Mutating a minibinder against hexosaminidase

Target, hexosaminidase: MINTVPQIVPQPKSVNFMGRWFSFDGFSNMPCFLVRTFSIPKGSWTIEKVEKQGCGISIEEGKVKIWGNSNIAYATIIQLLMQKKDALPEIVIEESFRFSFRGYHLDIARGGVPTVSTFKDILNWLFLLKYNYFAIYLEDLFP

Starting binder, 65 residues: GRKRILLLFRFPEGDEDALDVKAFVDDEIYEFKVRLRDGKKPEVTSLSKGKRAKKIKKIIEKLFN

Here is the predicted structure of the unmutated complex.
């Protein structure tokens, strides 16, 4: 019996889904800012940084192992939880990016300034989509 | 007078609640660090000096208001 393979954006180098899901009650040690920003429950699961080549995550019952760029790894975990709030898949995901610079730009010249909620929303989405840069153009009066 | 400003934000590796910021104005570069805080205004620290740096710091702060 085949379960739906979780979707990760951008497409990872490899996704190895073992076909089962574990009940998820939250993390005990996810960084507090991420927990509050993305409404991640606090619970018994742990995140462990391991030494391994490249960048990726591995999920076992009760534990997520991460290696390489932790921002990318956390973004992947959060994307999985956005698909299914109370479960995590048994899965290995390996990342590969062709470009070290992954940026988004927004032109708000002539004083157009996003609201606080709009700007924070943009930052949250850029983090989740694994951008590492964000550029804004604007105009202001300078002496 | 009116000047075009480029703000370049970076998500530093291993620091999930921080942004590094470079501001480009004329031929000058100004640097800042932003500490993001949930439900609160961020802490913006200028790594550059002068009146223009202080102005840009306020512009960055305003983006989060």
């Amino acid at each position: 019996m085949i379960n739906t393979v979780p979707q990760i954006v951008p497409q990872p180098k490899s996704v190895n889904f073992m076909g089962r899901w574990f009940s998820f009650d939250g993390f005990s040690n996810m960084p507090c800012f991420l927990v509050r920003t993305f409404s991640i429950p606090k619970g018994s699961w742990t995140i462990e940084k391991v030494e391994k080549q490249g960048c990726g995550i591995s999920i076992e019952e009760g534990k997520v192992k991460i290696w390489g760029n932790s921002n990318i790894a956390y973004a992947t975990i959060i994307q999985l939880l956005m698909q299914k709030k109370d479960a995590l898949p048994e899965i290995v995901i390996e990342e590969s990016f062709r470009f070290s610079f992954r940026g988004y730009h927004l032109d708000i010249a002539r004083g157009g300034v996003p609201t606080v909620s709009t700007f924070k929303d943009i930052l949250n989405w850029l983090f989740l989509l694994k951008y590492n840069y964000f550029a804004i153009y604007l105009e202001d009066l300078f002496p | 007078g009116r000047k075009r400003i480029l703000l370049l934000f970076r998500f530093p590796e291993g620091d999930e609640d921080a942004l590094d910021v470079k501001a480009f104005v004329d031929d000058e570069i100004y640097e800042f660090k932003v500490r993001l805080r949930d439900g609160k205004k961020p802490e913006v620290t200028s790594l550059s000096k002068g009146k223009r740096a202080k102005k840009i710091k306020k512009i960055i702060e305003k983006l989060f208001n």

The site included a target strand running from Tyr133 to Leu138, a helix bearing Phe119, Leu123, Leu126 and Phe127, and a neighboring region around Phe33 and Asn71. The binder's first strand paired with the target strand, while its helix and loops met the surrounding surface. All structures and binding effects here were computed, not measured. Each round mutated the template, the best design up to that point.

Round 1 combined Phe11Thr and Phe64Leu, and the variant was predicted to bind far more weakly. Binder Phe11, on the first strand, had rested against target Leu123, Leu126 and Phe127, and Phe64, on the helix, against target Phe119 and Leu123. No reliable pose emerged, perhaps because two rings covering one hydrophobic surface shrank together.

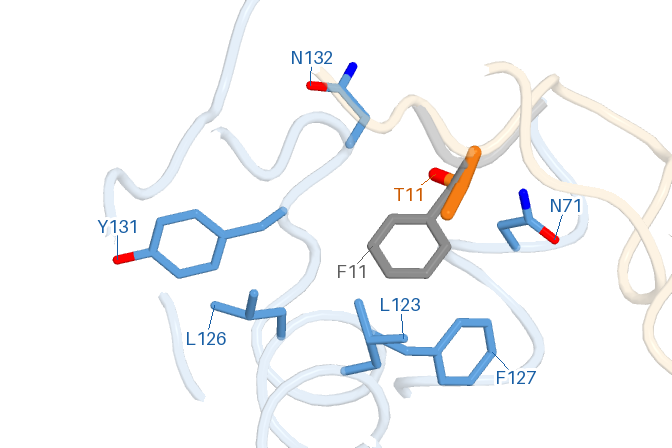
Phe11Thr near target Leu123, Leu126 and Phe127, with the old side chain gray, the new one orange and target residues blue. Dashes in these pictures mark polar contacts in a single prediction; the text counts only contacts that most of the models share.

In round 2, Phe9Ser with Phe11Tyr was computed to be unfavorable. The binder shifted: Ser9 met target Tyr133 instead of Phe119, Phe134 and Ile136, and Tyr11 only grazed target Asn71. Both new side chains carried hydroxyls, which probably suited the oily surface poorly.

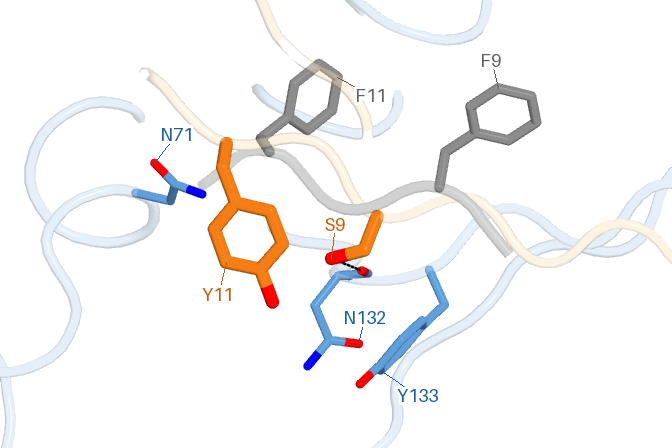
Phe9Ser and Phe11Tyr near target Asn71, Asn132 and Tyr133, with the old binder laid onto the new pose.

Round 3 tried two loop mutations, Arg2Tyr and Glu16Tyr, which were expected to hurt. Position 2 traded a salt bridge with target Glu139 for contact with Tyr137. The pose moved, and position 16 left target Pro31, Leu34 and Tyr74, where a bulky ring may not have fitted.

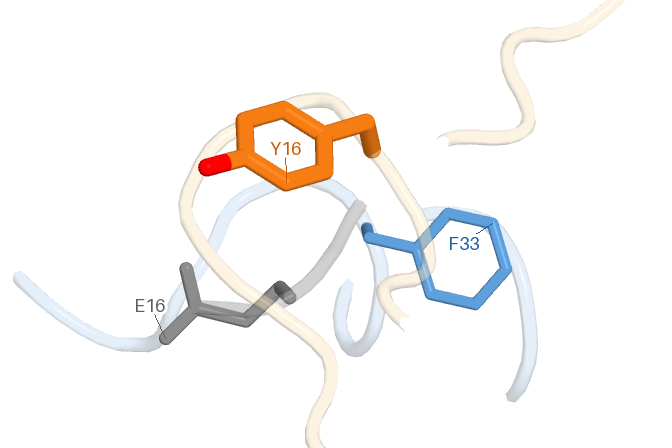
Glu16Tyr near target Phe33, with the old binder laid onto the new pose.

Leu7Asn and Leu63Phe, in round 4, gave what was expected to be a much weaker binder. Binder Leu7 had shared a backbone hydrogen bond with target Ile136, and Leu63 had touched target Phe119. With no dependable pose, a polar strand residue and a crowded helix both remained possible causes.

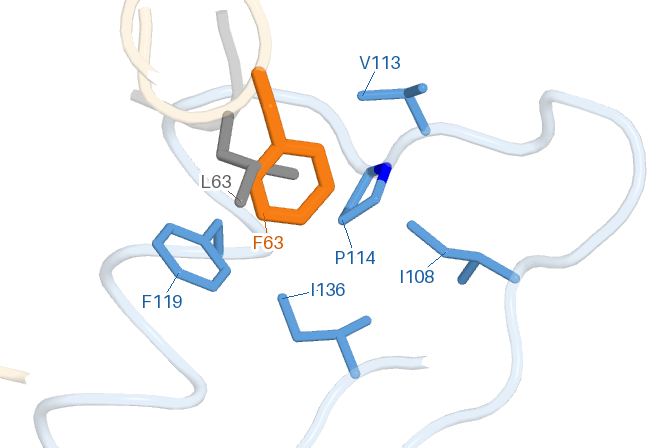
Leu63Phe near target Phe119 and Ile136, with the variant laid onto the earlier pose.

Round 5 introduced Leu8Phe, Phe9Tyr and Leu36Ile, and scored far below the template in prediction. The binder strand slipped by one residue. Phe8 took over the old Phe9 contacts with target Phe119, Phe134 and Ile136, while Tyr9 moved to target Asn132 and Tyr133, suggesting that this pocket preferred a ring without a hydroxyl. Binder Ile36, in a loop, hardly reached target Phe33.

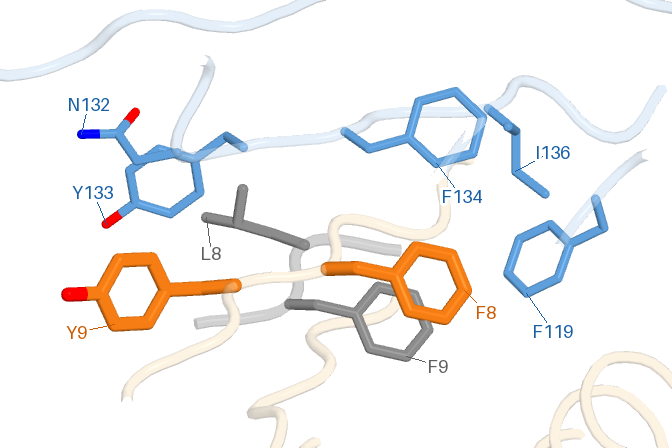
Leu8Phe and Phe9Tyr near target Phe119, Tyr133 and Phe134, with the old binder laid onto the new pose.

With Pro12Phe and Asp38Ser, round 6 was predicted to bind more weakly. Loop position 12 kept its backbone hydrogen bond to target Asn71, but uncharged Ser38 could not maintain the salt bridge to target Arg36. Binder Glu16 also lost its packing, so the cost may have been shared.

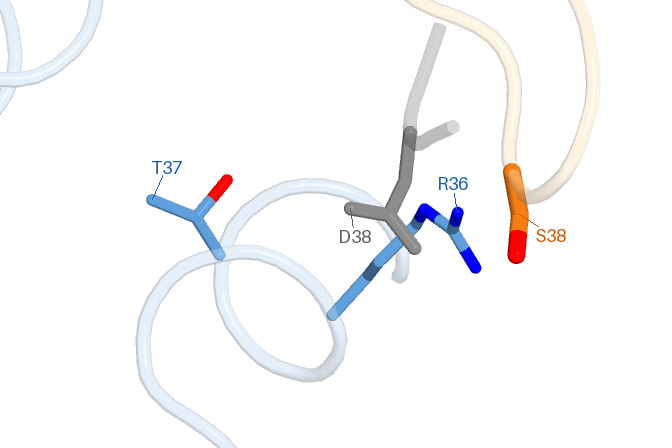
Asp38Ser beside target Arg36 and Thr37.

Round 7 paired Leu36Gln with Phe64Ile, which were expected to help. Binder Gln36 extended the old contact with target Phe33 to Cys32 and Arg36, a partly polar patch that might suit an amide. Ile64 exchanged the ring's packing for a backbone hydrogen bond to target Lys120. Neither mutation was tested alone, and both entered the template.

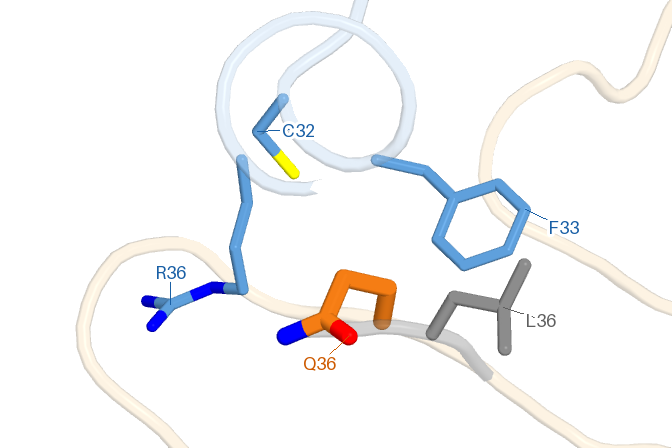
Leu36Gln near target Cys32, Phe33 and Arg36, with the old binder laid onto the new pose.

Round 8 made three loop mutations, Arg4Pro, Pro12Val and Gly14Asp, and was predicted to bind more tightly. Pro4 stayed against target Tyr137 but gave up the salt bridge to Asp107, and Val12 retained the backbone bond to target Asn71. Where glycine had merely brushed target Ser70, Asp14 hydrogen-bonded to it and paired its negative charge with target Lys49. All three were carried forward.

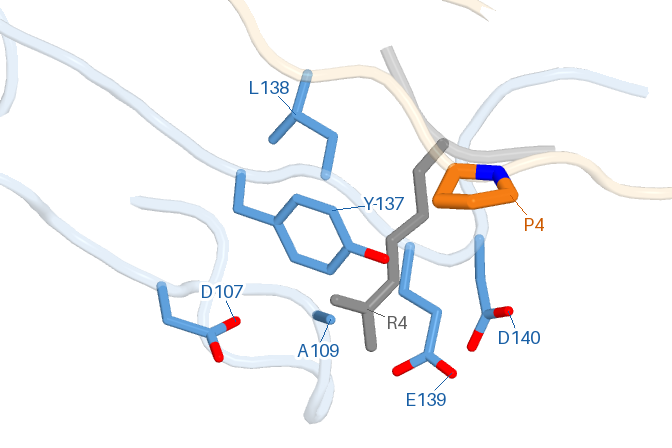
Arg4Pro near target Asp107, Tyr137 and Glu139.

Leu6Ile and Glu13Asp left predicted binding essentially unchanged in round 9. Binder Ile6 still lay against target Tyr137, and the shorter acid at position 13 still hydrogen-bonded to target Asn69. Similar chemistry preserved the same contacts, and the template stayed.

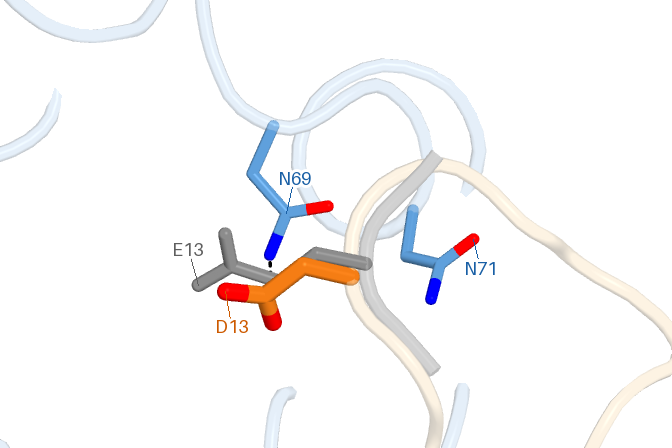
Glu13Asp beside target Asn69 and Asn71.

Round 10 brought Leu7His, Glu16Asp and Arg52Tyr, computed to be strongly unfavorable. The strand slid again, taking position 7 from target Ile136 to Tyr133. As with asparagine earlier, a polar residue there may have unsettled the pairing. Binder Asp16 lost target Leu34, Tyr74 and Ser70, while Tyr52, on the helix, remained against target Phe142.

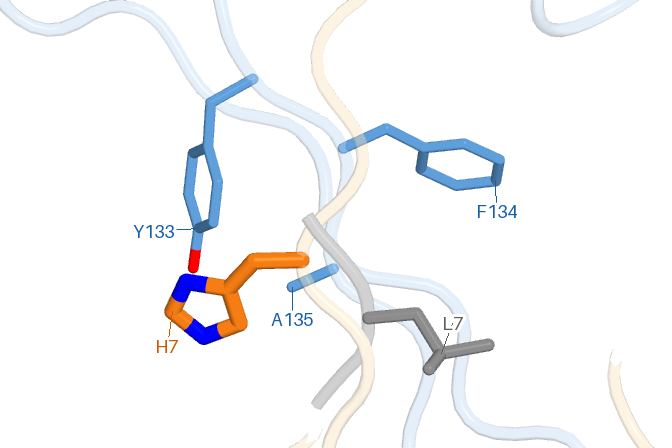
Leu7His near target Tyr133, Phe134 and Ala135, with the old binder laid onto the new pose.

In round 11, Arg10Met and the reversion Gln36Leu yielded a design expected to be a weaker binder. Binder Arg10 had lain along target Tyr133, as arginine often does with aromatic rings, whereas methionine scarcely met it. Position 36 touched target Phe33 either way, so the clearer local loss was at position 10.

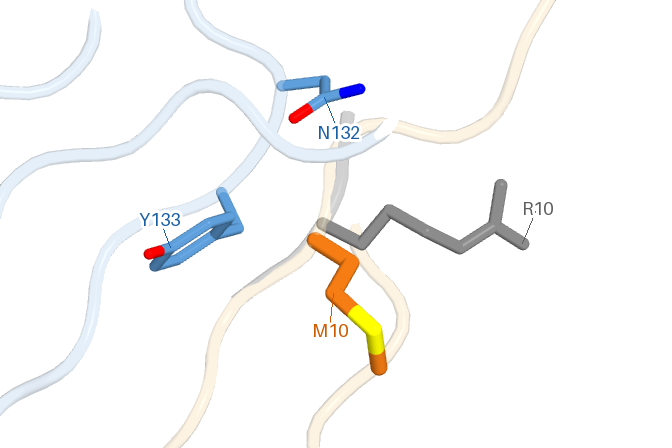
Arg10Met beside target Asn132 and Tyr133.

Ile5Glu and Gln36Lys, the round 12 mutations, were expected to hurt badly. Binder Glu5 kept the backbone bond with target Leu138 but left Phe142 for Leu141, and Lys36 still touched target Phe33. Charge repulsion was plausible at both, since the new acid lay near target Glu139 and Asp140, and the new base near target Arg36.

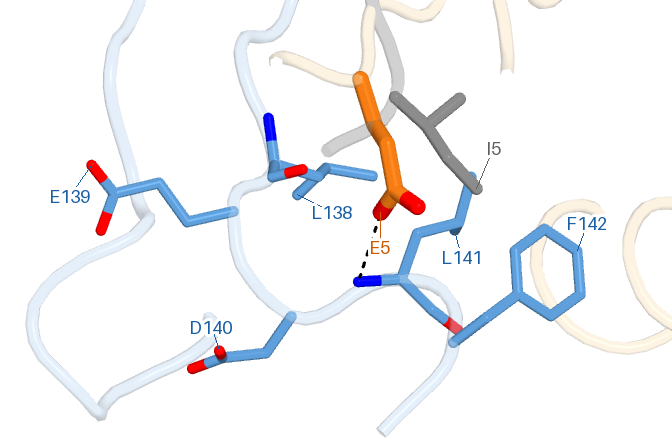
Ile5Glu near target Leu138, Asp140, Leu141 and Phe142.

Round 13 tested Glu16Ala, Lys55Arg and Ile59Val, and scored about level with the template in prediction. Binder Ala16 lost target Ser70 and Tyr74 but nestled against Pro31 and Leu34, suggesting that the acid was dispensable. Both helix positions stayed on target Phe142. The mutations were not kept.

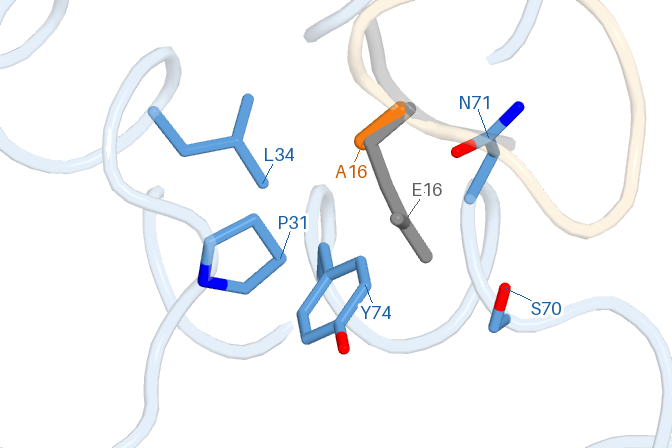
Glu16Ala near target Pro31, Leu34, Ser70 and Tyr74.

In round 14, Glu16Pro and Pro42Ala produced what was expected to be a stronger binder. Binder Pro16 gave up the hydrogen bond to target Ser70, held Leu34 and Tyr74, and added Pro31 and Phe127. Its compact nonpolar ring plausibly filled this pocket better, although Ala42, which had no stable target contact, could have contributed indirectly. This became the template.

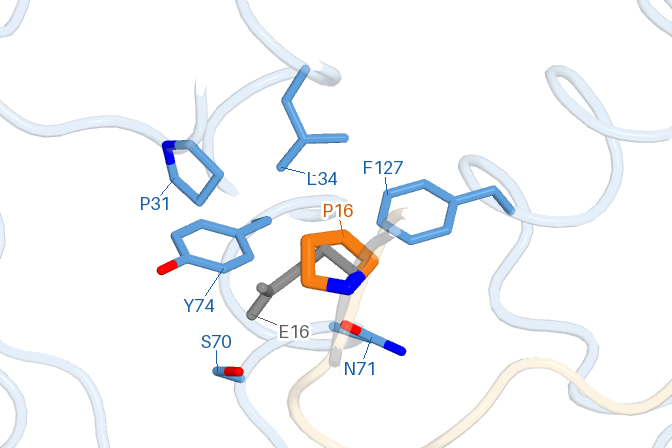
Glu16Pro among target Pro31, Leu34, Tyr74 and Phe127.

Round 15 combined Lys3Arg, Phe11Gln and Val25Ala, and was predicted to bind much more weakly. Binder Gln11 hydrogen-bonded to target Asn71 but abandoned Leu123, Leu126, Phe127 and Tyr131, probably a poor exchange for the buried ring. Arg3 gained contacts with target Asp140 and Phe142. Position 25, on the second strand, stayed off the interface, though shrinking it could have loosened the binder's fold.

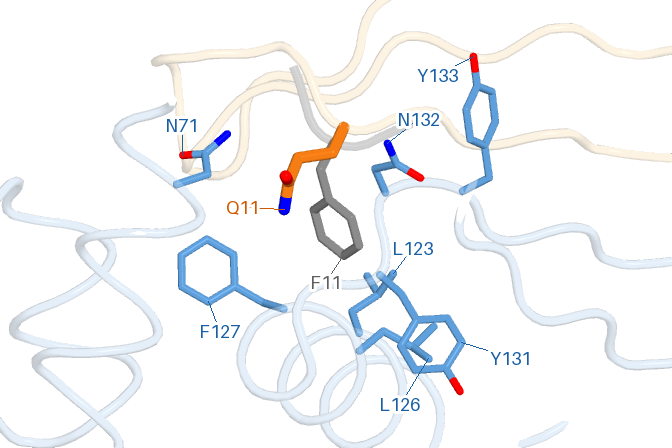
Phe11Gln near target Asn71, Leu123, Leu126 and Phe127.

Two reversions, Pro4Arg and Asp14Gly, were computed to be roughly neutral in round 16. Binder Gly14 lost the bonds to target Lys49, Asn69 and Ser70, while Arg4 formed a salt bridge with target Glu139. These effects may have canceled, or neither may have mattered much. The template was retained.

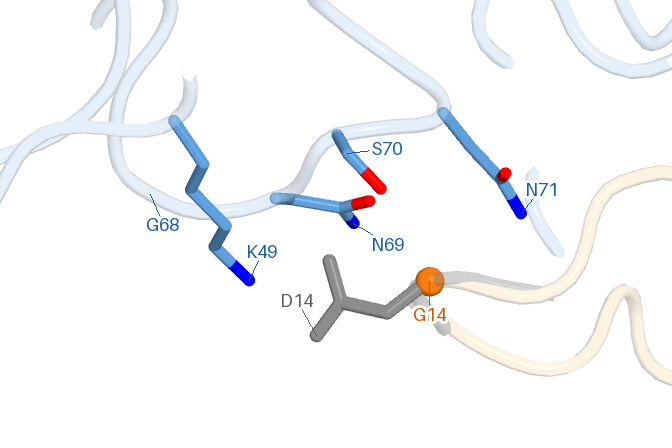
Asp14Gly near target Lys49, Asn69 and Ser70.

Round 17 made Asp14Ser, Leu19Gly and Gly39Leu, which scored far below the template in prediction. Binder Ser14 lost the aspartate's bonds, but so had glycine without a net penalty. Gly19 lost a faint contact with target Leu123, and Leu39 skimmed target Arg36. The contacts did not explain so large a drop. Putting glycine into the second strand and removing it from a loop may have disturbed the fold.

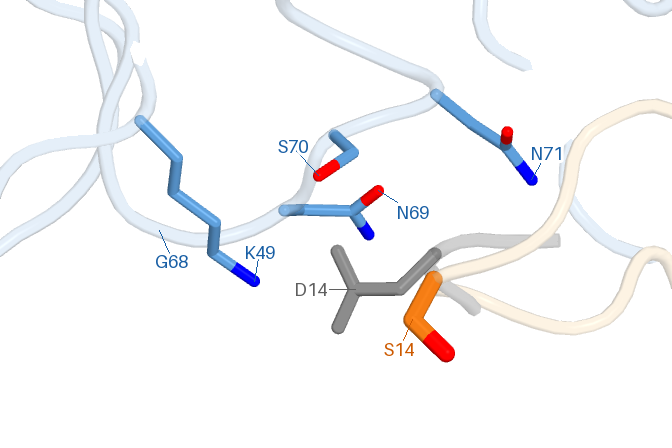
Asp14Ser near target Lys49, Asn69 and Ser70.

The best design came from round 14 and carried Arg4Pro, Pro12Val, Gly14Asp, Glu16Pro, Leu36Gln, Pro42Ala and Phe64Ile. It had a confidently modelled interface and was predicted to bind far more tightly than the starting binder.

Final binder: GRKPILLLFRFVEDDPDALDVKAFVDDEIYEFKVRQRDGKKAEVTSLSKGKRAKKIKKIIEKLIN

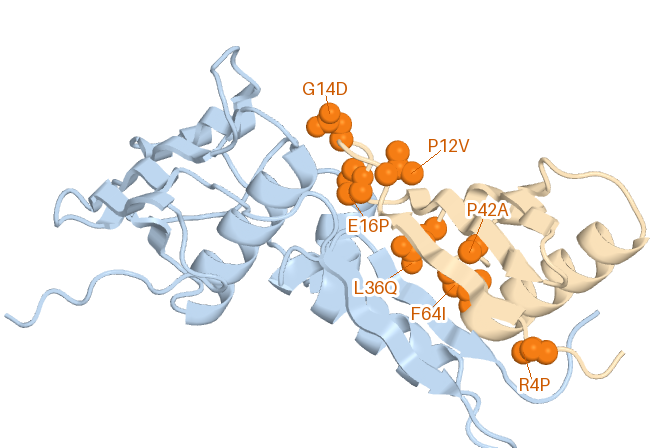
The final complex, with the target pale blue, the binder pale orange and the side chains that differ from the start as orange spheres.

The predictions favored a binder strand held in register by backbone bonds from positions 5, 7, 9 and 11 to target Leu138, Ile136, Phe134 and Asn132. They favored nonpolar side chains there: isoleucine at 5, leucine at 7, and phenylalanine at 9 and 11. Binder Leu63 and Ile64 covered target Phe119, and Arg10 lay on target Tyr133.

In the loops, the favored design placed proline at 16 in the pocket of target Pro31, Leu34, Tyr74 and Phe127, glutamine at 36 beside target Phe33, and an acid at 38 facing target Arg36. Aspartate at 14 suited target Lys49 but was not indispensable. Because mutations always came in groups, these preferences remained inferences. The predictions argued most consistently against polar replacements on the strand's hydrophobic face, even ones that gained a hydrogen bond, and against changes that shifted the strand along its partner.